# Tuning a nanobody against a Rieske domain protein

The nanobody covers a mixed surface on a Rieske domain-containing protein from an Acidobacteriota bacterium: a short polar helix, a largely hydrophobic strand, and a second helical turn where an aromatic ring and a carboxylate sit among loops. All structures here are computed, and so are the outcomes, which come from assessing the modelled interfaces rather than from experiments.

Target sequence: MAGNYQELQAKMTWFKAATLDQLKERKKALVCIQGLDILIVYDSGTVHALENICSHEDASLFEGCIEGDDILCPLHSWRFNYKTGSCLTGDDFDLPVYKTKIVNNTIWVDVEE

Starting nanobody: EVQLVESGGGLVQPGGSLRLSCAASGRTFSIYSMGWFRQAPGKGRELVASIRWISGGTYYPDSVEGRFTISRDNAKRMVYLQMNSLRAEDTAVYYCAAFAPDSSGLYFAYWGQGTQVTVSS

Modelled complex:
Amino acid sequence: MAGNYQELQAKMTWFKAATLDQLKERKKALVCIQGLDILIVYDSGTVHALENICSHEDASLFEGCIEGDDILCPLHSWRFNYKTGSCLTGDDFDLPVYKTKIVNNTIWVDVEE
Amino acid sequence: EVQLVESGGGLVQPGGSLRLSCAASGRTFSIYSMGWFRQAPGKGRELVASIRWISGGTYYPDSVEGRFTISRDNAKRMVYLQMNSLRAEDTAVYYCAAFAPDSSGLYFAYWGQGTQVTVSS
Repeated sequence: MAGNYQELQAKMTWFKAATLDQLKERKKALVCIQGLDILIVYDSGTVHALENICSHEDASLFEGCIEGDDILCPLHSWRFNYKTGSCLTGDDFDLPVYKTKIVNNTIWVDVEE
Repeated sequence: EVQLVESGGGLVQPGGSLRLSCAASGRTFSIYSMGWFRQAPGKGRELVASIRWISGGTYYPDSVEGRFTISRDNAKRMVYLQMNSLRAEDTAVYYCAAFAPDSSGLYFAYWGQGTQVTVSS
């Protein structure tokens, strides 16, 4: 009983973020969930979610450019793999990534790490 | 949805100044940020100034820092770019951008039509 109750409370971490059709057209979008600014990127039928604020100088990655598997910060072109959050430009600057799922045409994001 | 109209472009001599204006209309209540971007012939569109709506924080790339200033007037729904110490390499079409939510609450980029800035002696 107590374990099931705790599991039910923990499952309140998936949030409706966008539709797939919206993202296909625009390539990337920003969603604000539970006080988090989350960048969502569409890539060939998959969707990836990561922290929007560049860890180097706090610029918004949503304002940057996508090149292949990377998002480039608009301020100093710091490079992050949007699938893994890995910073390719500097050590110890990796960004959080969030799990996603697509149910029908709806994209959900798990903000629990 | 946000609609943006830029104005204030023109021809100016090197070392001169110019002030661009951007009028925002439509759904402007929940703007994340606004910014100015430029695109020179044969080049990609690049950020030149951004202002975070809630915090008021601004940021600029190194190429314009100290020369360009972004500001806003919330009551008039206007954003401005003051450009000083202009150089030939600043010649470009300048676009106002808003990063704002649509009716579903998802944030996208909205662009104006652009205004030409030409720096030439």

Numbering is sequential along each chain. All mutations are in the binder, and each variant is compared with the running best, initially the starting nanobody.

## CDR3 along the target's Q22 helix

L106F/F108L is less likely to bind, by the model. Binder L106 starts out against target A18, Q22, A29 and V31, with F108 on target Q22, R26 and A29. The variant has no reliable pose, so its contacts are unknown. Exchanging a ring and a branched chain may spoil the fit at either site.

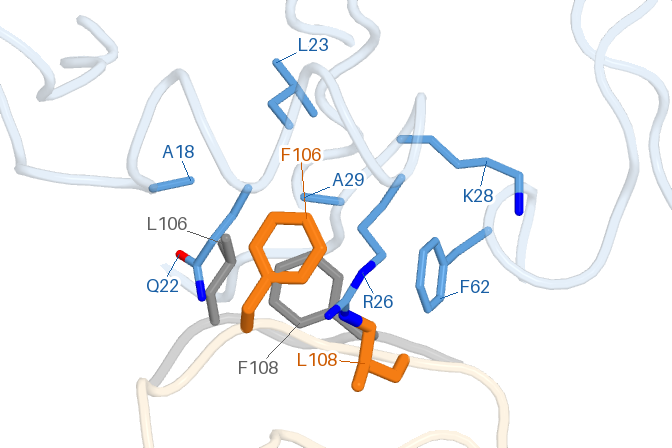
L106F/F108L near target A18, Q22, R26 and A29, with old side chains in gray, new ones in orange and target residues in blue. These views use one predicted model apiece and draw its polar contacts as dashes; the text follows the consensus of the predictions, so the two can differ.

With F99V/L106I, the model finds binding far less likely. Binder F99 lies on target F62 and E63. Valine shortens that reach while isoleucine moves the branch at 106, but without a dependable complex, neither can be singled out.

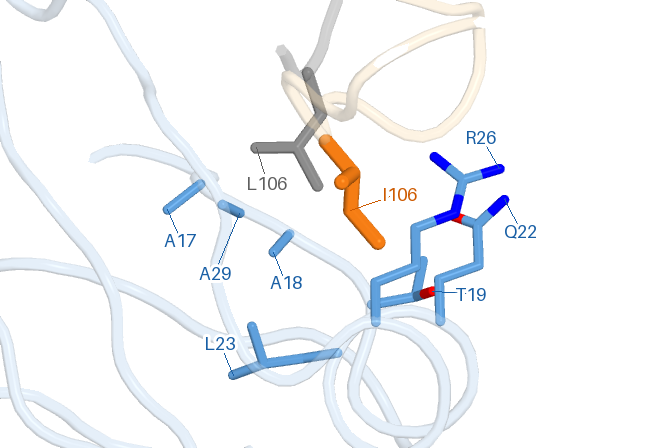
L106I beside target A18, Q22 and A29.

D102L lowers the modelled chance of binding. Binder D102 hydrogen-bonds to target Q22, which a leucine side chain cannot do. The new placement is uncertain, but losing a polar partner for the glutamine is a plausible cause.

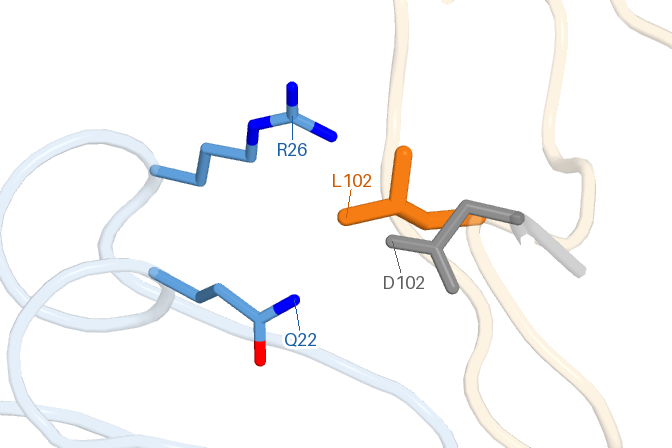
D102L with target Q22 and R26.

## The surface around target E63 and L30

Y32I/S33Y is far less likely to bind, by the model, and yields no convincing complex. Binder Y32 packs on target L30 and D37 and hydrogen-bonds to D37 and N52, while binder S33 hydrogen-bonds to target E63. The pair removes one hydroxyl and puts the other on a much bulkier side chain.

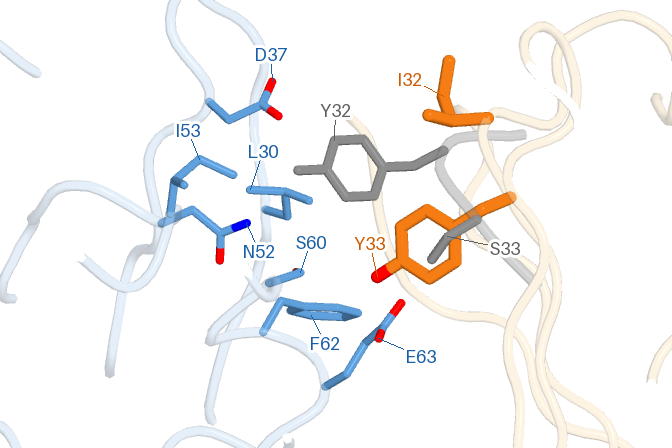
Y32I/S33Y among target L30, D37, N52 and E63.

F99W makes predicted binding less likely. Tryptophan keeps an aromatic face for target F62, yet the pose becomes unreliable. Its larger ring system may crowd the space beside F62 and E63.

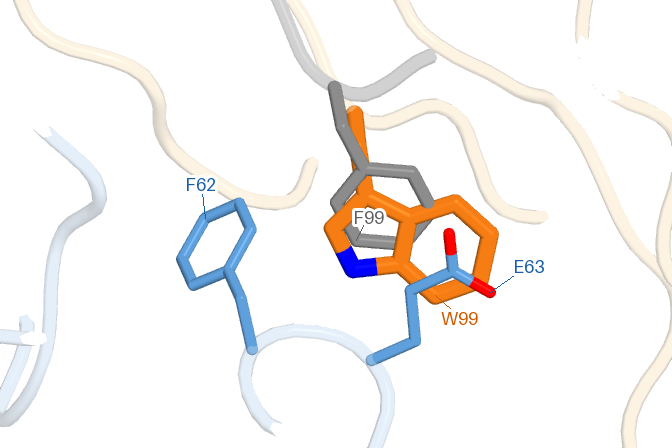
F99W next to target F62 and E63.

For Y32H/Y107M, the modelled likelihood of binding falls steeply. Binder Y107 packs on target L30 and F62, and its backbone hydrogen-bonds to that of L30. Methionine trades the ring for a flexible chain, and histidine may be too short to reach Y32's polar partners. No trustworthy structure is available to check either idea.

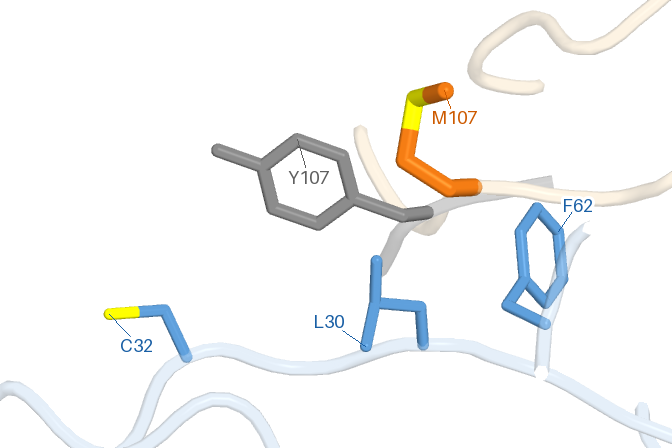
Y107M by target L30, C32 and F62.

Y59S/F108M is much less likely to bind in the model, which cannot place it with confidence. Binder Y59, in CDR2, packs on target A59 and L75 and hydrogen-bonds to E63 and the S60 backbone. Serine probably cannot span those sites, though the loss of the ring at 108 could also matter.

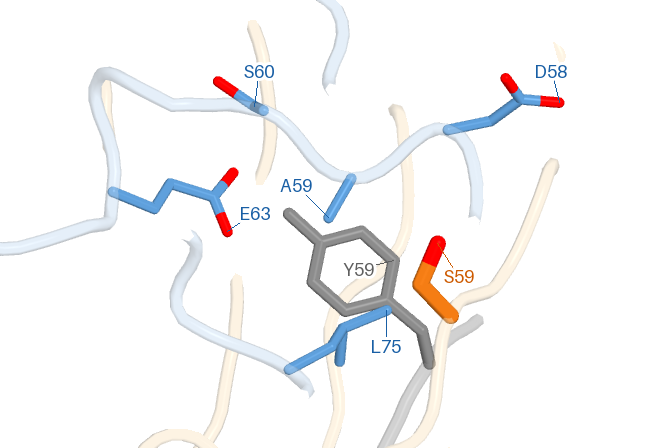
Y59S with target A59, S60, E63 and L75.

The model rates Y32F/S33Y far less likely to bind, again with no settled pose. Phenylalanine preserves the ring at 32 but lacks the hydroxyl for target D37 and N52. S33Y is present here too, so the cost of that hydroxyl alone remains unknown.

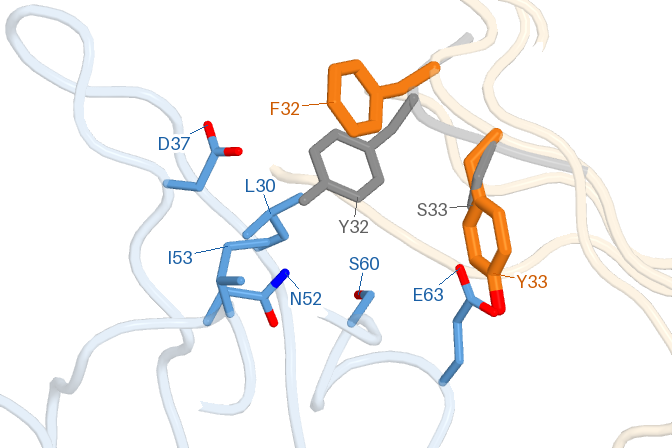
Y32F/S33Y laid onto the earlier design's pose, near target L30, D37, N52 and E63.

S33T alone is less likely to bind, by the model. Threonine could in principle keep serine's hydrogen bond to target E63, but the predicted placement is doubtful. I would infer that there is little room here, even for one extra methyl group.

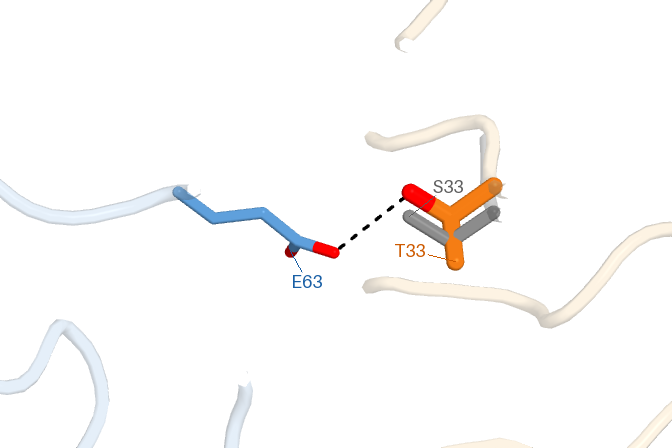
S33T beside target E63.

F99W/S104D sharply reduces the predicted chance of binding and leaves the pose unresolved. Binder S104 hydrogen-bonds to target Q22, and aspartate would put a second negative charge near binder D102. The drop is larger than with F99W alone, suggesting that S104D adds a cost in this combination.

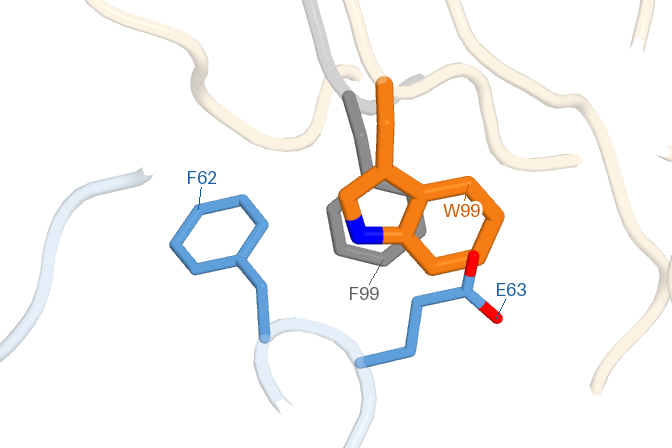
F99W against target F62 and E63.

## The CDR3 flanks and CDR2

Y110E is about as likely to bind as the running best, by the model. Binder Y110 only grazes target R26, whereas glutamate forms a salt bridge with it, and the binder's A109 backbone gains a hydrogen bond to R26. The cost of stripping water from the charges may offset these gains. The starting nanobody stays the running best.

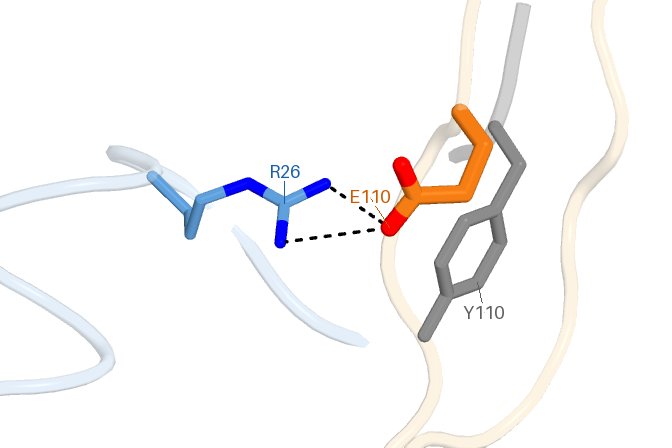
Y110E with target R26.

I54S/L106I is more likely to bind, by the model, and becomes the running best. Position 54 in CDR2 has no persistent target contact before or after. I106 keeps target A18 and V31 but gives up leucine's contacts with Q22 and A29. Elsewhere, binder framework residue F37 now packs on target C65, and binder Y59 loses its hydrogen bond to target E63. These shifts do not clearly explain the gain, and the credit belongs to the pair.

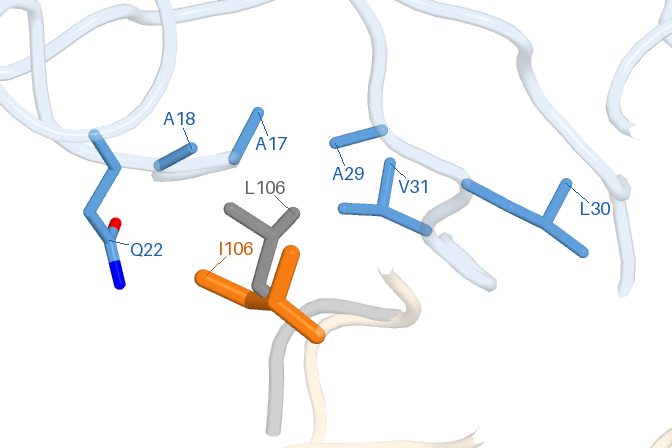
L106I among target A18, Q22, A29 and V31.

On this new background, Y107F/F108L is far less likely to bind in the model. It removes the hydroxyl from the binder ring on target L30 and F62, and replaces the ring on target Q22, R26 and A29. With no credible pose to inspect, F108L is only a suspect, having also appeared in an earlier losing pair.

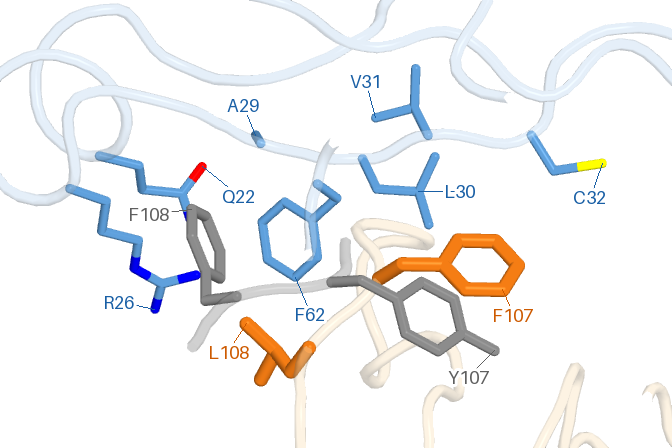
Y107F/F108L near target Q22, R26, A29, L30 and F62.

## Binder residues around target F62

R52L/F99M brings a large fall in the modelled likelihood of binding, with no firm placement. Binder R52 originally hydrogen-bonds to the target's D58 backbone, but in the running best it only brushes target S60 and E63. Leucine removes a positive charge near an acidic patch, while methionine replaces the ring on target F62 and E63. Either could be responsible.

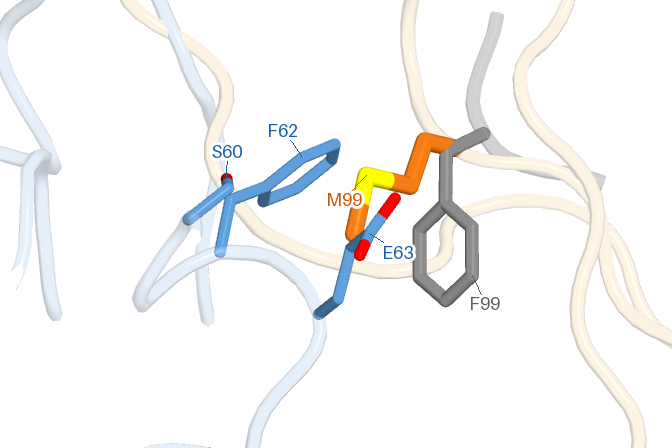
F99M laid onto the earlier design's pose, beside target S60, F62 and E63.

The model finds S103E/Y107F more likely to bind, so both mutations join the running best. Neither serine nor glutamate at 103 makes lasting contact with the target. F107 keeps the backbone hydrogen bond to target L30 and the packing on L30 and F62, so the contacts leave the gain unexplained. The hydroxyl appears dispensable here, which adds to the suspicion about F108L.

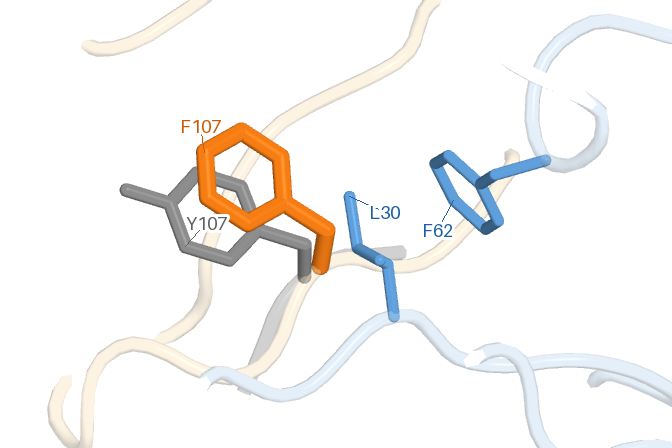
Y107F against target L30 and F62.

F99P/I106P is far less likely to bind, by the model, and has no well-defined pose. It replaces the binder side chains on target F62/E63 and A18/V31. Proline restricts the backbone and lacks an amide hydrogen, so two of them may distort CDR3 right beside its backbone pairing with target L30.

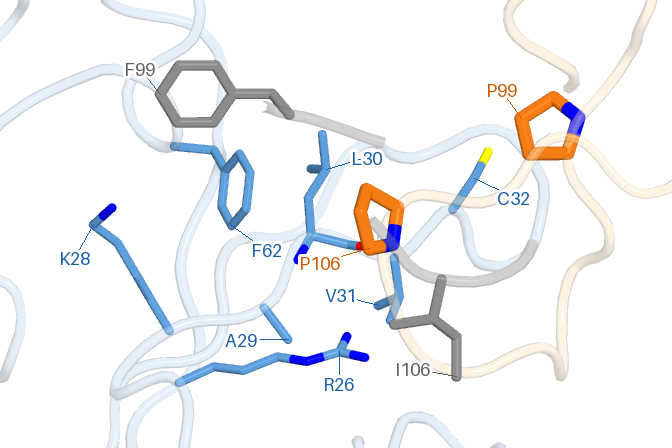
F99P/I106P near target A29, L30, V31 and F62.

F99V is far more likely to bind, by the model, and is carried forward. Valine keeps the packing on target F62 but no longer touches E63, and the binder shifts position. Binder Y32 regains its packing on target L30 and D37 and its hydrogen bond to D37. Binder F37 and R45 leave target C65, and binder F107 leaves target F62. The smaller side chain seems to let the nanobody settle differently. Since F99V/L106I fares so poorly on the starting sequence, the benefit appears to depend on one or more of I54S, S103E and Y107F.

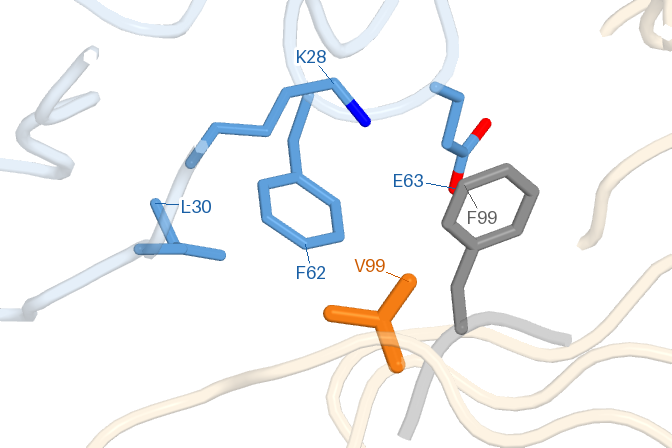
F99V with target L30, F62 and E63.

## The resulting interface

The overall best design is I54S/F99V/S103E/L106I/Y107F. It has a confidently predicted interface and is far more likely to bind than the starting nanobody, by the model.

Final nanobody: EVQLVESGGGLVQPGGSLRLSCAASGRTFSIYSMGWFRQAPGKGRELVASIRWSSGGTYYPDSVEGRFTISRDNAKRMVYLQMNSLRAEDTAVYYCAAVAPDESGIFFAYWGQGTQVTVSS

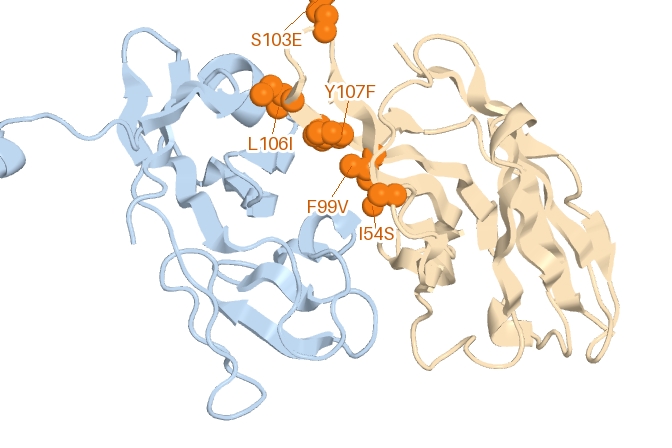
The whole final complex, with the target in pale blue, the binder in pale orange and the side chains that differ from the start as orange spheres.

Along the target's strand and Q22 helix, the predictions favor a mostly hydrophobic CDR3. Binder I106 sits on target A17, A18 and V31, while F107 packs on target L30 and C32 and pairs with the L30 backbone. Binder F108 covers target Q22, R26 and A29, and D102 gives Q22 a polar partner. In this background, target F62 is best met by a compact valine at 99, with binder A109 alongside.

The target's polar patches are served by hydrogen bonds: binder Y32 to target D37 and N52, the small S33 and S50 to target E63, and R52 to the target's D58 backbone. Binder Y59 and framework residues L47 and P61 cover the target's A59, P74 and L75, and binder D62 hydrogen-bonds to target H76.

The predictions argue against threonine at 33, tryptophan at 99 and leucine at 102. Replacing Y32, R52, Y59 or F108, or putting prolines into CDR3, also looks unfavorable, though that evidence comes only from paired mutations. An added salt bridge to target R26 brings no clear predicted benefit, so the fit of the whole loop seems to matter more here than an extra contact.